# Side-chain swaps in a minibinder for RNA pyrophosphohydrolase

The target is RNA pyrophosphohydrolase from Gammaproteobacteria.

Target sequence: MIDTDGYRPNVGIIICNNNAQVLWAKRFGQHSWQFPQGGIKEGETPEQAMYRELYEEVGLKPEHVKLLATSRHWLRYKLPKRLVRWDSPDPVCIGQKQRWFLLQLISDEQQIEFEACGNPEFDAWRWVTYWYPVRQVVSFKCEVYRCALKEFSAVAFSLMKKSSDKKRNKRPRRASFYKKR

Starting binder: VFRFDLSDFDYDLNNLEDLESLYYYLSYIMFELMEESREGEGGMSEEEKRMIEELDRALEFLIPLMRRFRRR

The predicted pose of the binder on its target:
Amino acid sequence: MIDTDGYRPNVGIIICNNNAQVLWAKRFGQHSWQFPQGGIKEGETPEQAMYRELYEEVGLKPEHVKLLATSRHWLRYKLPKRLVRWDSPDPVCIGQKQRWFLLQLISDEQQIEFEACGNPEFDAWRWVTYWYPVRQVVSFKCEVYRCALKEFSAVAFSLMKKSSDKKRNKRPRRASFYKKR
Amino acid sequence: VFRFDLSDFDYDLNNLEDLESLYYYLSYIMFELMEESREGEGGMSEEEKRMIEELDRALEFLIPLMRRFRRR
């Protein structure tokens, strides 16, 4: 399933709420946090893989979410050289290429279940502000996270503006905000 | 020491539209700061880290205020 350029096909999942916060999950038994993600199996479309991983890793079924957007292109990252298995079957995997999905959680948060399939990928979760993951994810995934979140930002933030579209954009003065002499 | 002060902004914290606008604006500023530090390639300065942390705290402060006007 590794492509001719050495990339393994994968999906990434950003789950948001109405406050432009995103679900941030802690890897089981580790100090590292990430978005849910997983490999695309032979015969699956990226969307099929996304819903399978959503259930396996987060315990959410399609009726618990609303699909808001998909990334237009594959987003690629390379593995650090120390993580590349040069003695693995040909071809060698040098990185992953990911299709990203923005989902809105429309069910109760109690539906989130990490042990739905008996081998949990995560052991904790919390809502974080929209851009927080770009600063916190392991460095070699940072650009992919930035690109996905950037592509989805307009849609994610639109969920906040239900009450009035006509009176948006009171702007504070930017100079007083950025710098003090 | 750099400090972020919400009172410097002309927003009514008892008005949902103002809360949403401020939240969006602060989120945009955080993104711009991250982009500027990335272009520098030297990483984020201690001053930039403090500013982003203060922005995060402000965003977290605004969420329960907005929630008063919304059902979860």

Every structure here, and every effect of a swap on binding, is a computed prediction rather than a measurement.

## 1. E35K/L59E

Problem: Binder E35 forms a salt bridge with target R146, and binder L59 rests against target T129. What does E35K/L59E do?

Solution: It is predicted to impair binding, so the starting design remains the incumbent. The mutant cannot be placed reliably on the target. Lysine may repel R146, or glutamate may put a charge in a sheltered spot.

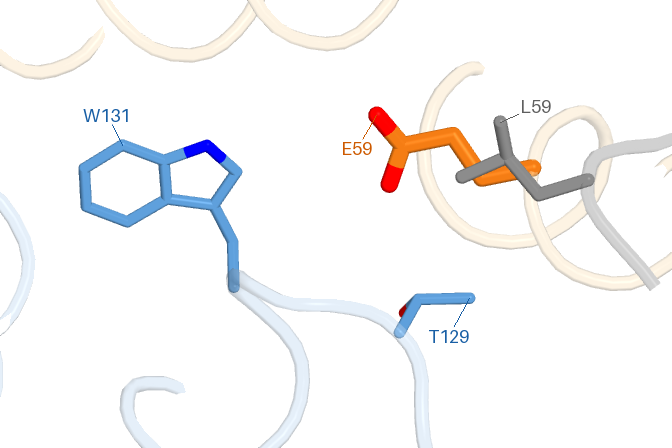
L59E beside target T129 and W131, with the old side chain gray, the new one orange and target residues blue. These views use one predicted model apiece and draw its polar contacts as dashes; the discussion ignores those that don't recur across predictions.

## 2. Y23F/R38K

Problem: Binder Y23 hydrogen-bonds to the target's N19 backbone and touches its F157 and M160. Binder R38 pairs with target E143 while lying against the like-charged R146. How does Y23F/R38K fare?

Solution: Predicted binding is impaired, and the incumbent stays. No trustworthy complex emerges. Losing the tyrosine hydroxyl or the arginine's reach could be responsible.

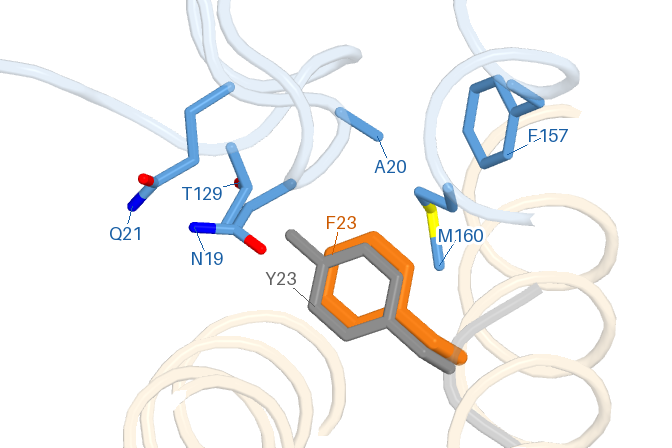
Y23F near target N19, F157 and M160.

## 3. Y24I

Problem: Y24, on the binder's first helix, leans on target F157. What happens with Y24I?

Solution: The swap is predicted to improve binding and is carried forward. I24 meets target M160 and K161 instead, while binder R70 loses its hydrogen bond to the M160 backbone. A compact hydrophobic side chain may fit this target helix more comfortably than a large ring.

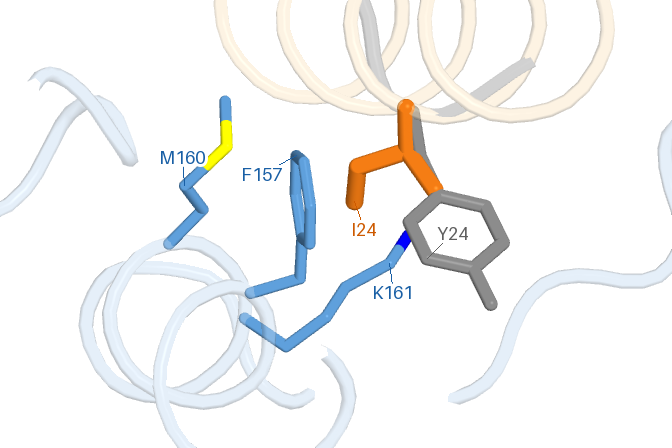
Y24I with target F157, M160 and K161.

## 4. F2V/R70I

Problem: Binder F2 grazes target Y178 and K179. R70, on the binder's second helix, hydrogen-bonds to target N19 and the N18 backbone. What follows from F2V/R70I?

Solution: This pair is predicted to impair binding and is dropped. Neither new residue keeps a steady contact, the binder shifts, and its L55 leaves target F177. Isoleucine cannot replace arginine's side-chain hydrogen bonds, a plausible cost, though F2V may contribute.

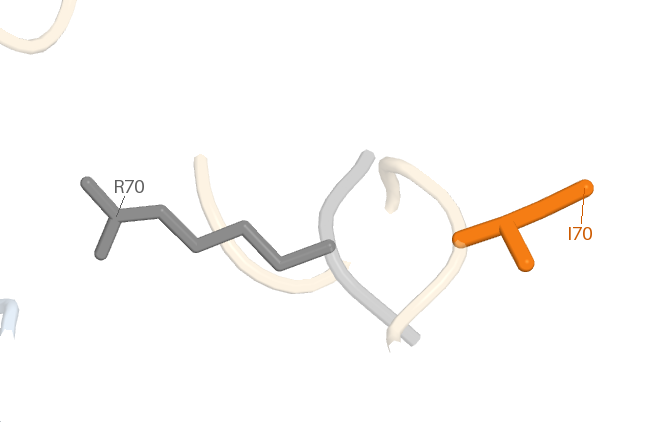
R70I, with the old binder overlaid on the new pose and no target residue close enough to draw.

## 5. D56T/R70H

Problem: Binder D56 hydrogen-bonds to target T129 and forms a salt bridge with R135, while binder R70 reaches target N18 and N19. What does D56T/R70H change?

Solution: The prediction is a severe impairment of binding, so the incumbent stands. The mutant has no dependable placement. Threonine removes a negative charge, and histidine is shorter than arginine and mostly neutral, so the second helix may lose its grip in both places.

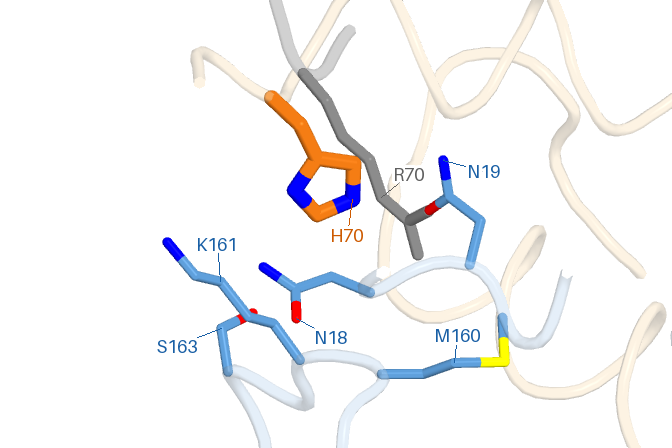
R70H near target N18, N19 and M160.

## 6. M51R/D56E

Problem: On the binder's second helix, M51 touches target F177 and Y178, and D56 engages target T129 and R135. How does M51R/D56E compare?

Solution: Predicted binding improves, making this the incumbent. R51 has no lasting partner. E56 keeps the T129 hydrogen bond and now nestles against that residue, but lacks the R135 salt bridge; binder R38 also loses its bridge to target E143. Glutamate's length may suit T129, although the contacts do not clearly explain the gain.

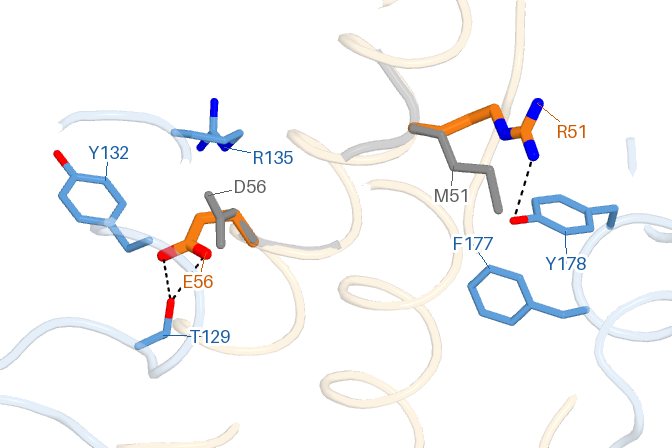
D56E and M51R with target T129, R135, F177 and Y178.

## 7. E20I/M66Y

Problem: Binder E20 and M66 touch target M160 from different helices. What comes of E20I/M66Y?

Solution: Together they are predicted to improve binding, and both are kept. I20 lies against target M160 and K161. Y66 contacts target N19 and M160 and hydrogen-bonds to the N18 backbone.

Nearby, binder I24 moves from target M160 to F157, which binder Y23 releases. Binder Y28 gains contact with target W131 and a hydrogen bond to S153. Hydrophobic cover around M160 and a new polar anchor could both help, but neither swap is tested alone.

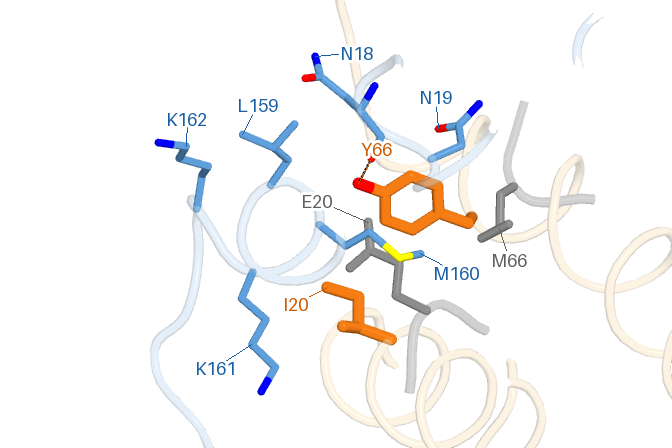
M66Y and E20I around target N18, N19, M160 and K161.

## 8. F2S

Problem: Binder F2 now has no regular partner on the target. Does F2S matter?

Solution: Predicted binding is essentially unchanged, and F2 stays. Serine is equally unengaged, suggesting that this position contributes little.

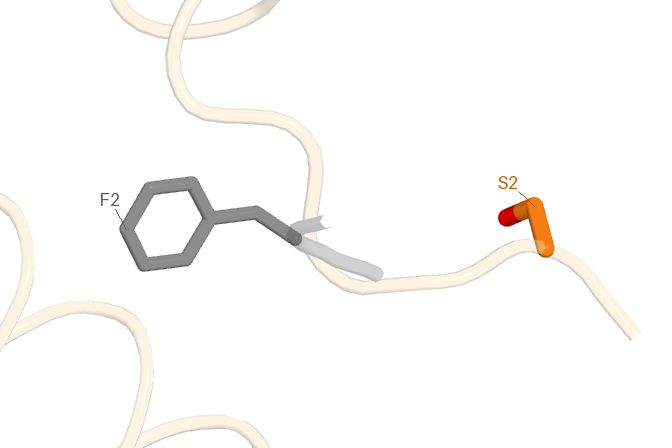
F2S, with the old binder superimposed on the new pose and no target residue in range.

## 9. D5R/Y25R

Problem: D5, on the binder's first strand, makes no steady target contact, while Y25, on its first helix, touches target P172. What is the effect of D5R/Y25R?

Solution: The mutant is predicted to improve binding and takes over as incumbent. Neither arginine settles on the target, but the binder repositions and its L16 meets target S164. The benefit may be indirect, since the swapped residues' contacts do not account for it.

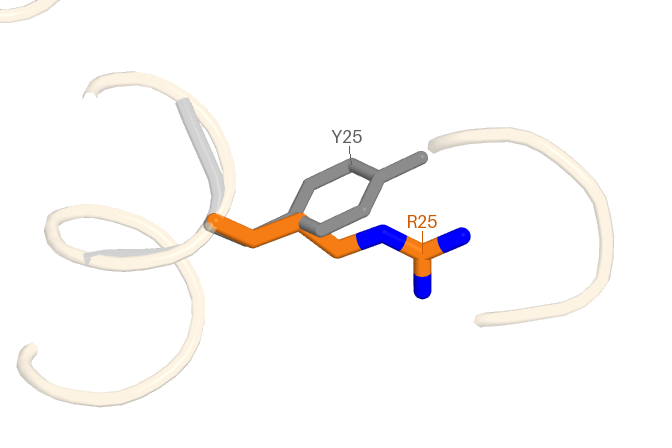
Y25R, with the old binder laid over the new pose and no target residue near enough to show.

## 10. I20Y

Problem: Binder I20 sits against target M160 and K161. How does I20Y do there?

Solution: Tyrosine is predicted to impair binding, so isoleucine remains. Y20 touches the same residues, but the pose changes and binder Y66 loses its hydrogen bond to the target's N18 backbone. The bulkier ring may nudge the binder out of alignment.

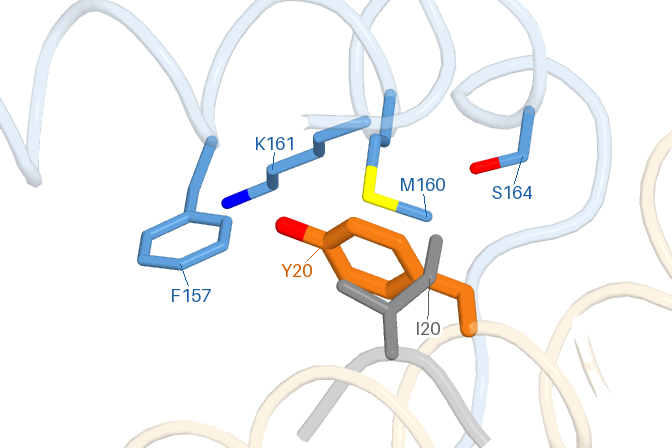
I20Y beside target F157, M160, K161 and S164.

## 11. S27A

Problem: Binder S27 touches target F157 and makes a backbone hydrogen bond to target W131. What happens with S27A?

Solution: Binding is predicted to hold level, and the incumbent stays. Alanine preserves both interactions, so the serine hydroxyl appears dispensable.

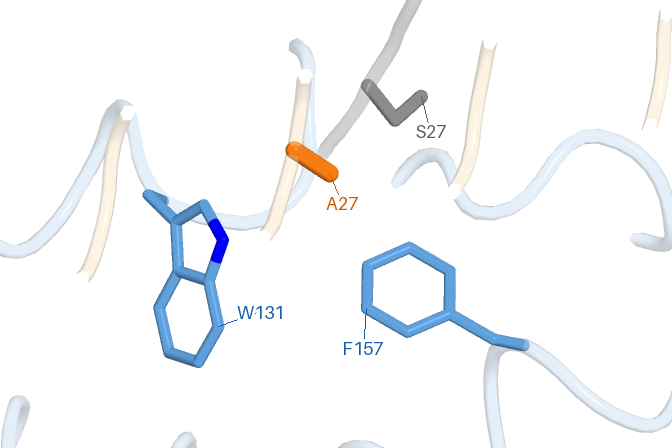
S27A with target W131 and F157.

## 12. E17D/E32D

Problem: On the binder's first helix, E17 forms a salt bridge with target R168, while E32 has no consistent partner. What does E17D/E32D do?

Solution: It makes little difference to predicted binding and is not adopted. The binder shifts, and neither aspartate holds on to the target. The R168 bridge seems to add little, as is common for exposed charge pairs.

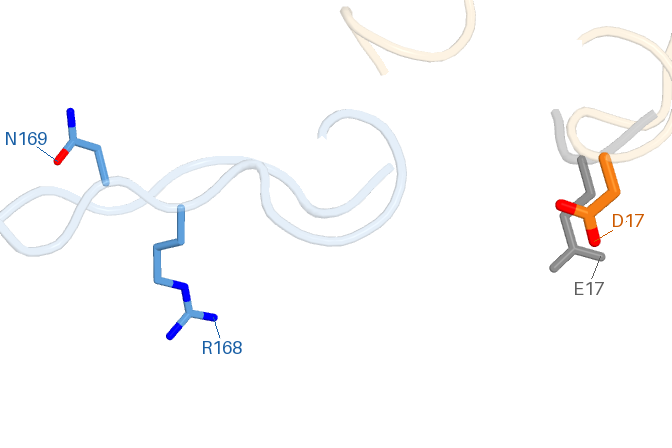
E17D near target R168 and N169.

## 13. L6V/R67Q

Problem: Binder L6 has no stable target contact, and binder R67 only brushes target N19 and Q21. How does L6V/R67Q fare?

Solution: Predicted binding is about the same, leaving the incumbent in place. V6 stays unengaged and Q67 skims N19. The pose moves and binder R70 loses its N19 hydrogen bond, which therefore seems expendable in this design.

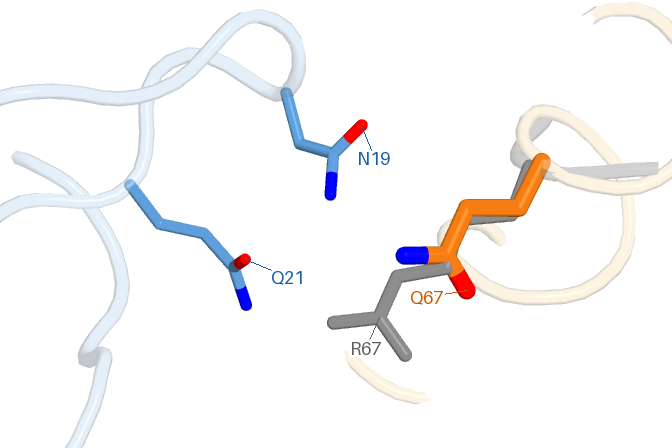
R67Q beside target N19 and Q21.

## 14. M34V/Y66F

Problem: Binder M34 lies across target W131, V134 and R135. Binder Y66 touches target N19 and M160 and now hydrogen-bonds to the backbones of N18 and M160. What results from M34V/Y66F?

Solution: These swaps are predicted to impair binding and are discarded. V34 reaches only R135, and F66 touches only M160, without the hydrogen bonds. Binder Y23 and R70 gain bonds to the target's N19 and N18 backbones respectively, apparently without making up the loss. Methionine's reach, tyrosine's hydroxyl or both probably matter.

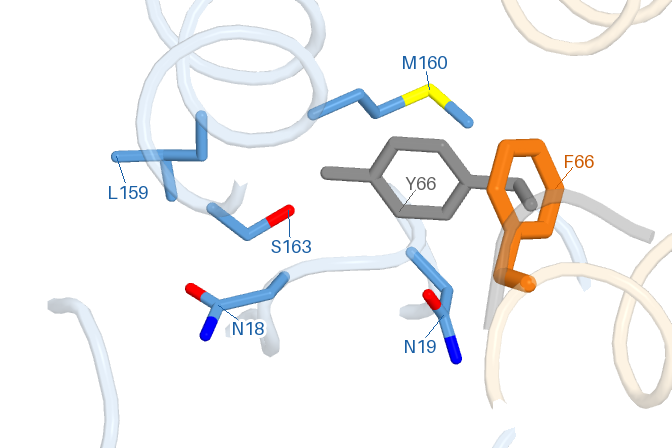
Y66F with target N18, N19 and M160.

## 15. S7G

Problem: S7 occupies a binder loop with no persistent target contact. What does S7G bring?

Solution: The swap is predicted to be neutral for binding, and S7 is retained. Glycine finds no partner either. Binder R70 trades its hydrogen bond with target N19 for one to the S163 backbone, suggesting that it can switch partners cheaply.

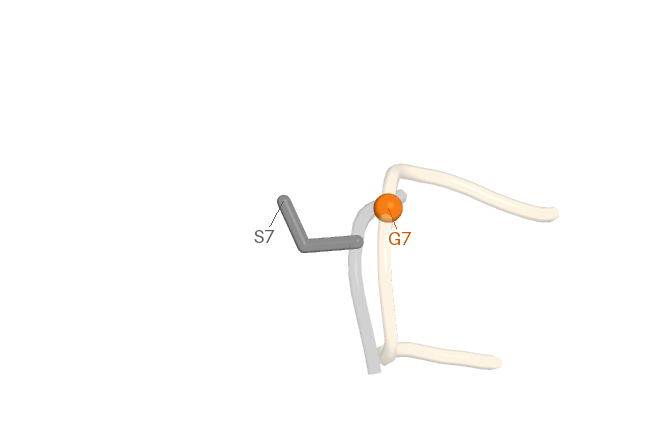
S7G, with the old binder aligned to the new pose and no target residue within drawing distance.

## 16. L55I

Problem: L55, on the binder's second helix, currently has no firm contact with the target. Does L55I alter anything?

Solution: Modelled binding stays much as it was, and the incumbent is kept. Isoleucine is also unengaged. The binder shifts and its R70 lets go of target N18 and N19, with no evident penalty.

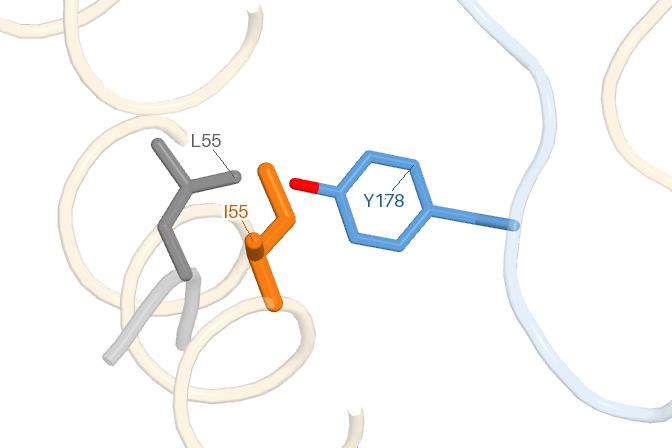
L55I near target Y178.

## What this target wants from a binder

The best design carries E20I/Y24I/Y25R on the first helix, M51R/D56E/M66Y on the second and D5R on the first strand. It is predicted to bind far better than the start, with a confidently modelled interface.

Final binder: VFRFRLSDFDYDLNNLEDLISLYIRLSYIMFELMEESREGEGGMSEEEKRRIEELERALEFLIPLYRRFRRR

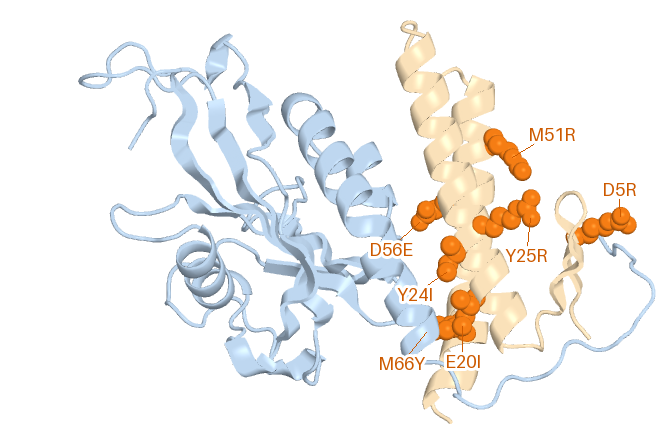
The final complex, with the target pale blue, the binder pale orange and side chains that differ from the start as orange spheres.

The predictions favor a largely hydrophobic face on the binder's first helix. Its I20, Y23 and I24 cover the target's F157, M160 and K161 patch, with isoleucine preferred over tyrosine at 20 and 24. Binder Y28, M30, F31 and M34 gather around target W131, and position 27 accepts either small residue tried, serine or alanine.

Polar contacts flank this face. Binder E35 pairs with target R146, and binder E56 hydrogen-bonds to target T129 and, in the final model, also bridges to R135. Binder Y66 combines a ring for packing with a hydroxyl that can reach the target's N18 and M160 backbones. Arginine remains favored at binder position 70, though its individual hydrogen bonds seem dispensable in the later designs.

The predictions argue against I20Y and against the pairs E35K/L59E, Y23F/R38K, F2V/R70I, M34V/Y66F and especially D56T/R70H. Blame within each pair is unresolved, but together they caution against disturbing interface charges, removing bonded tyrosine hydroxyls or shortening contacting side chains in these patches.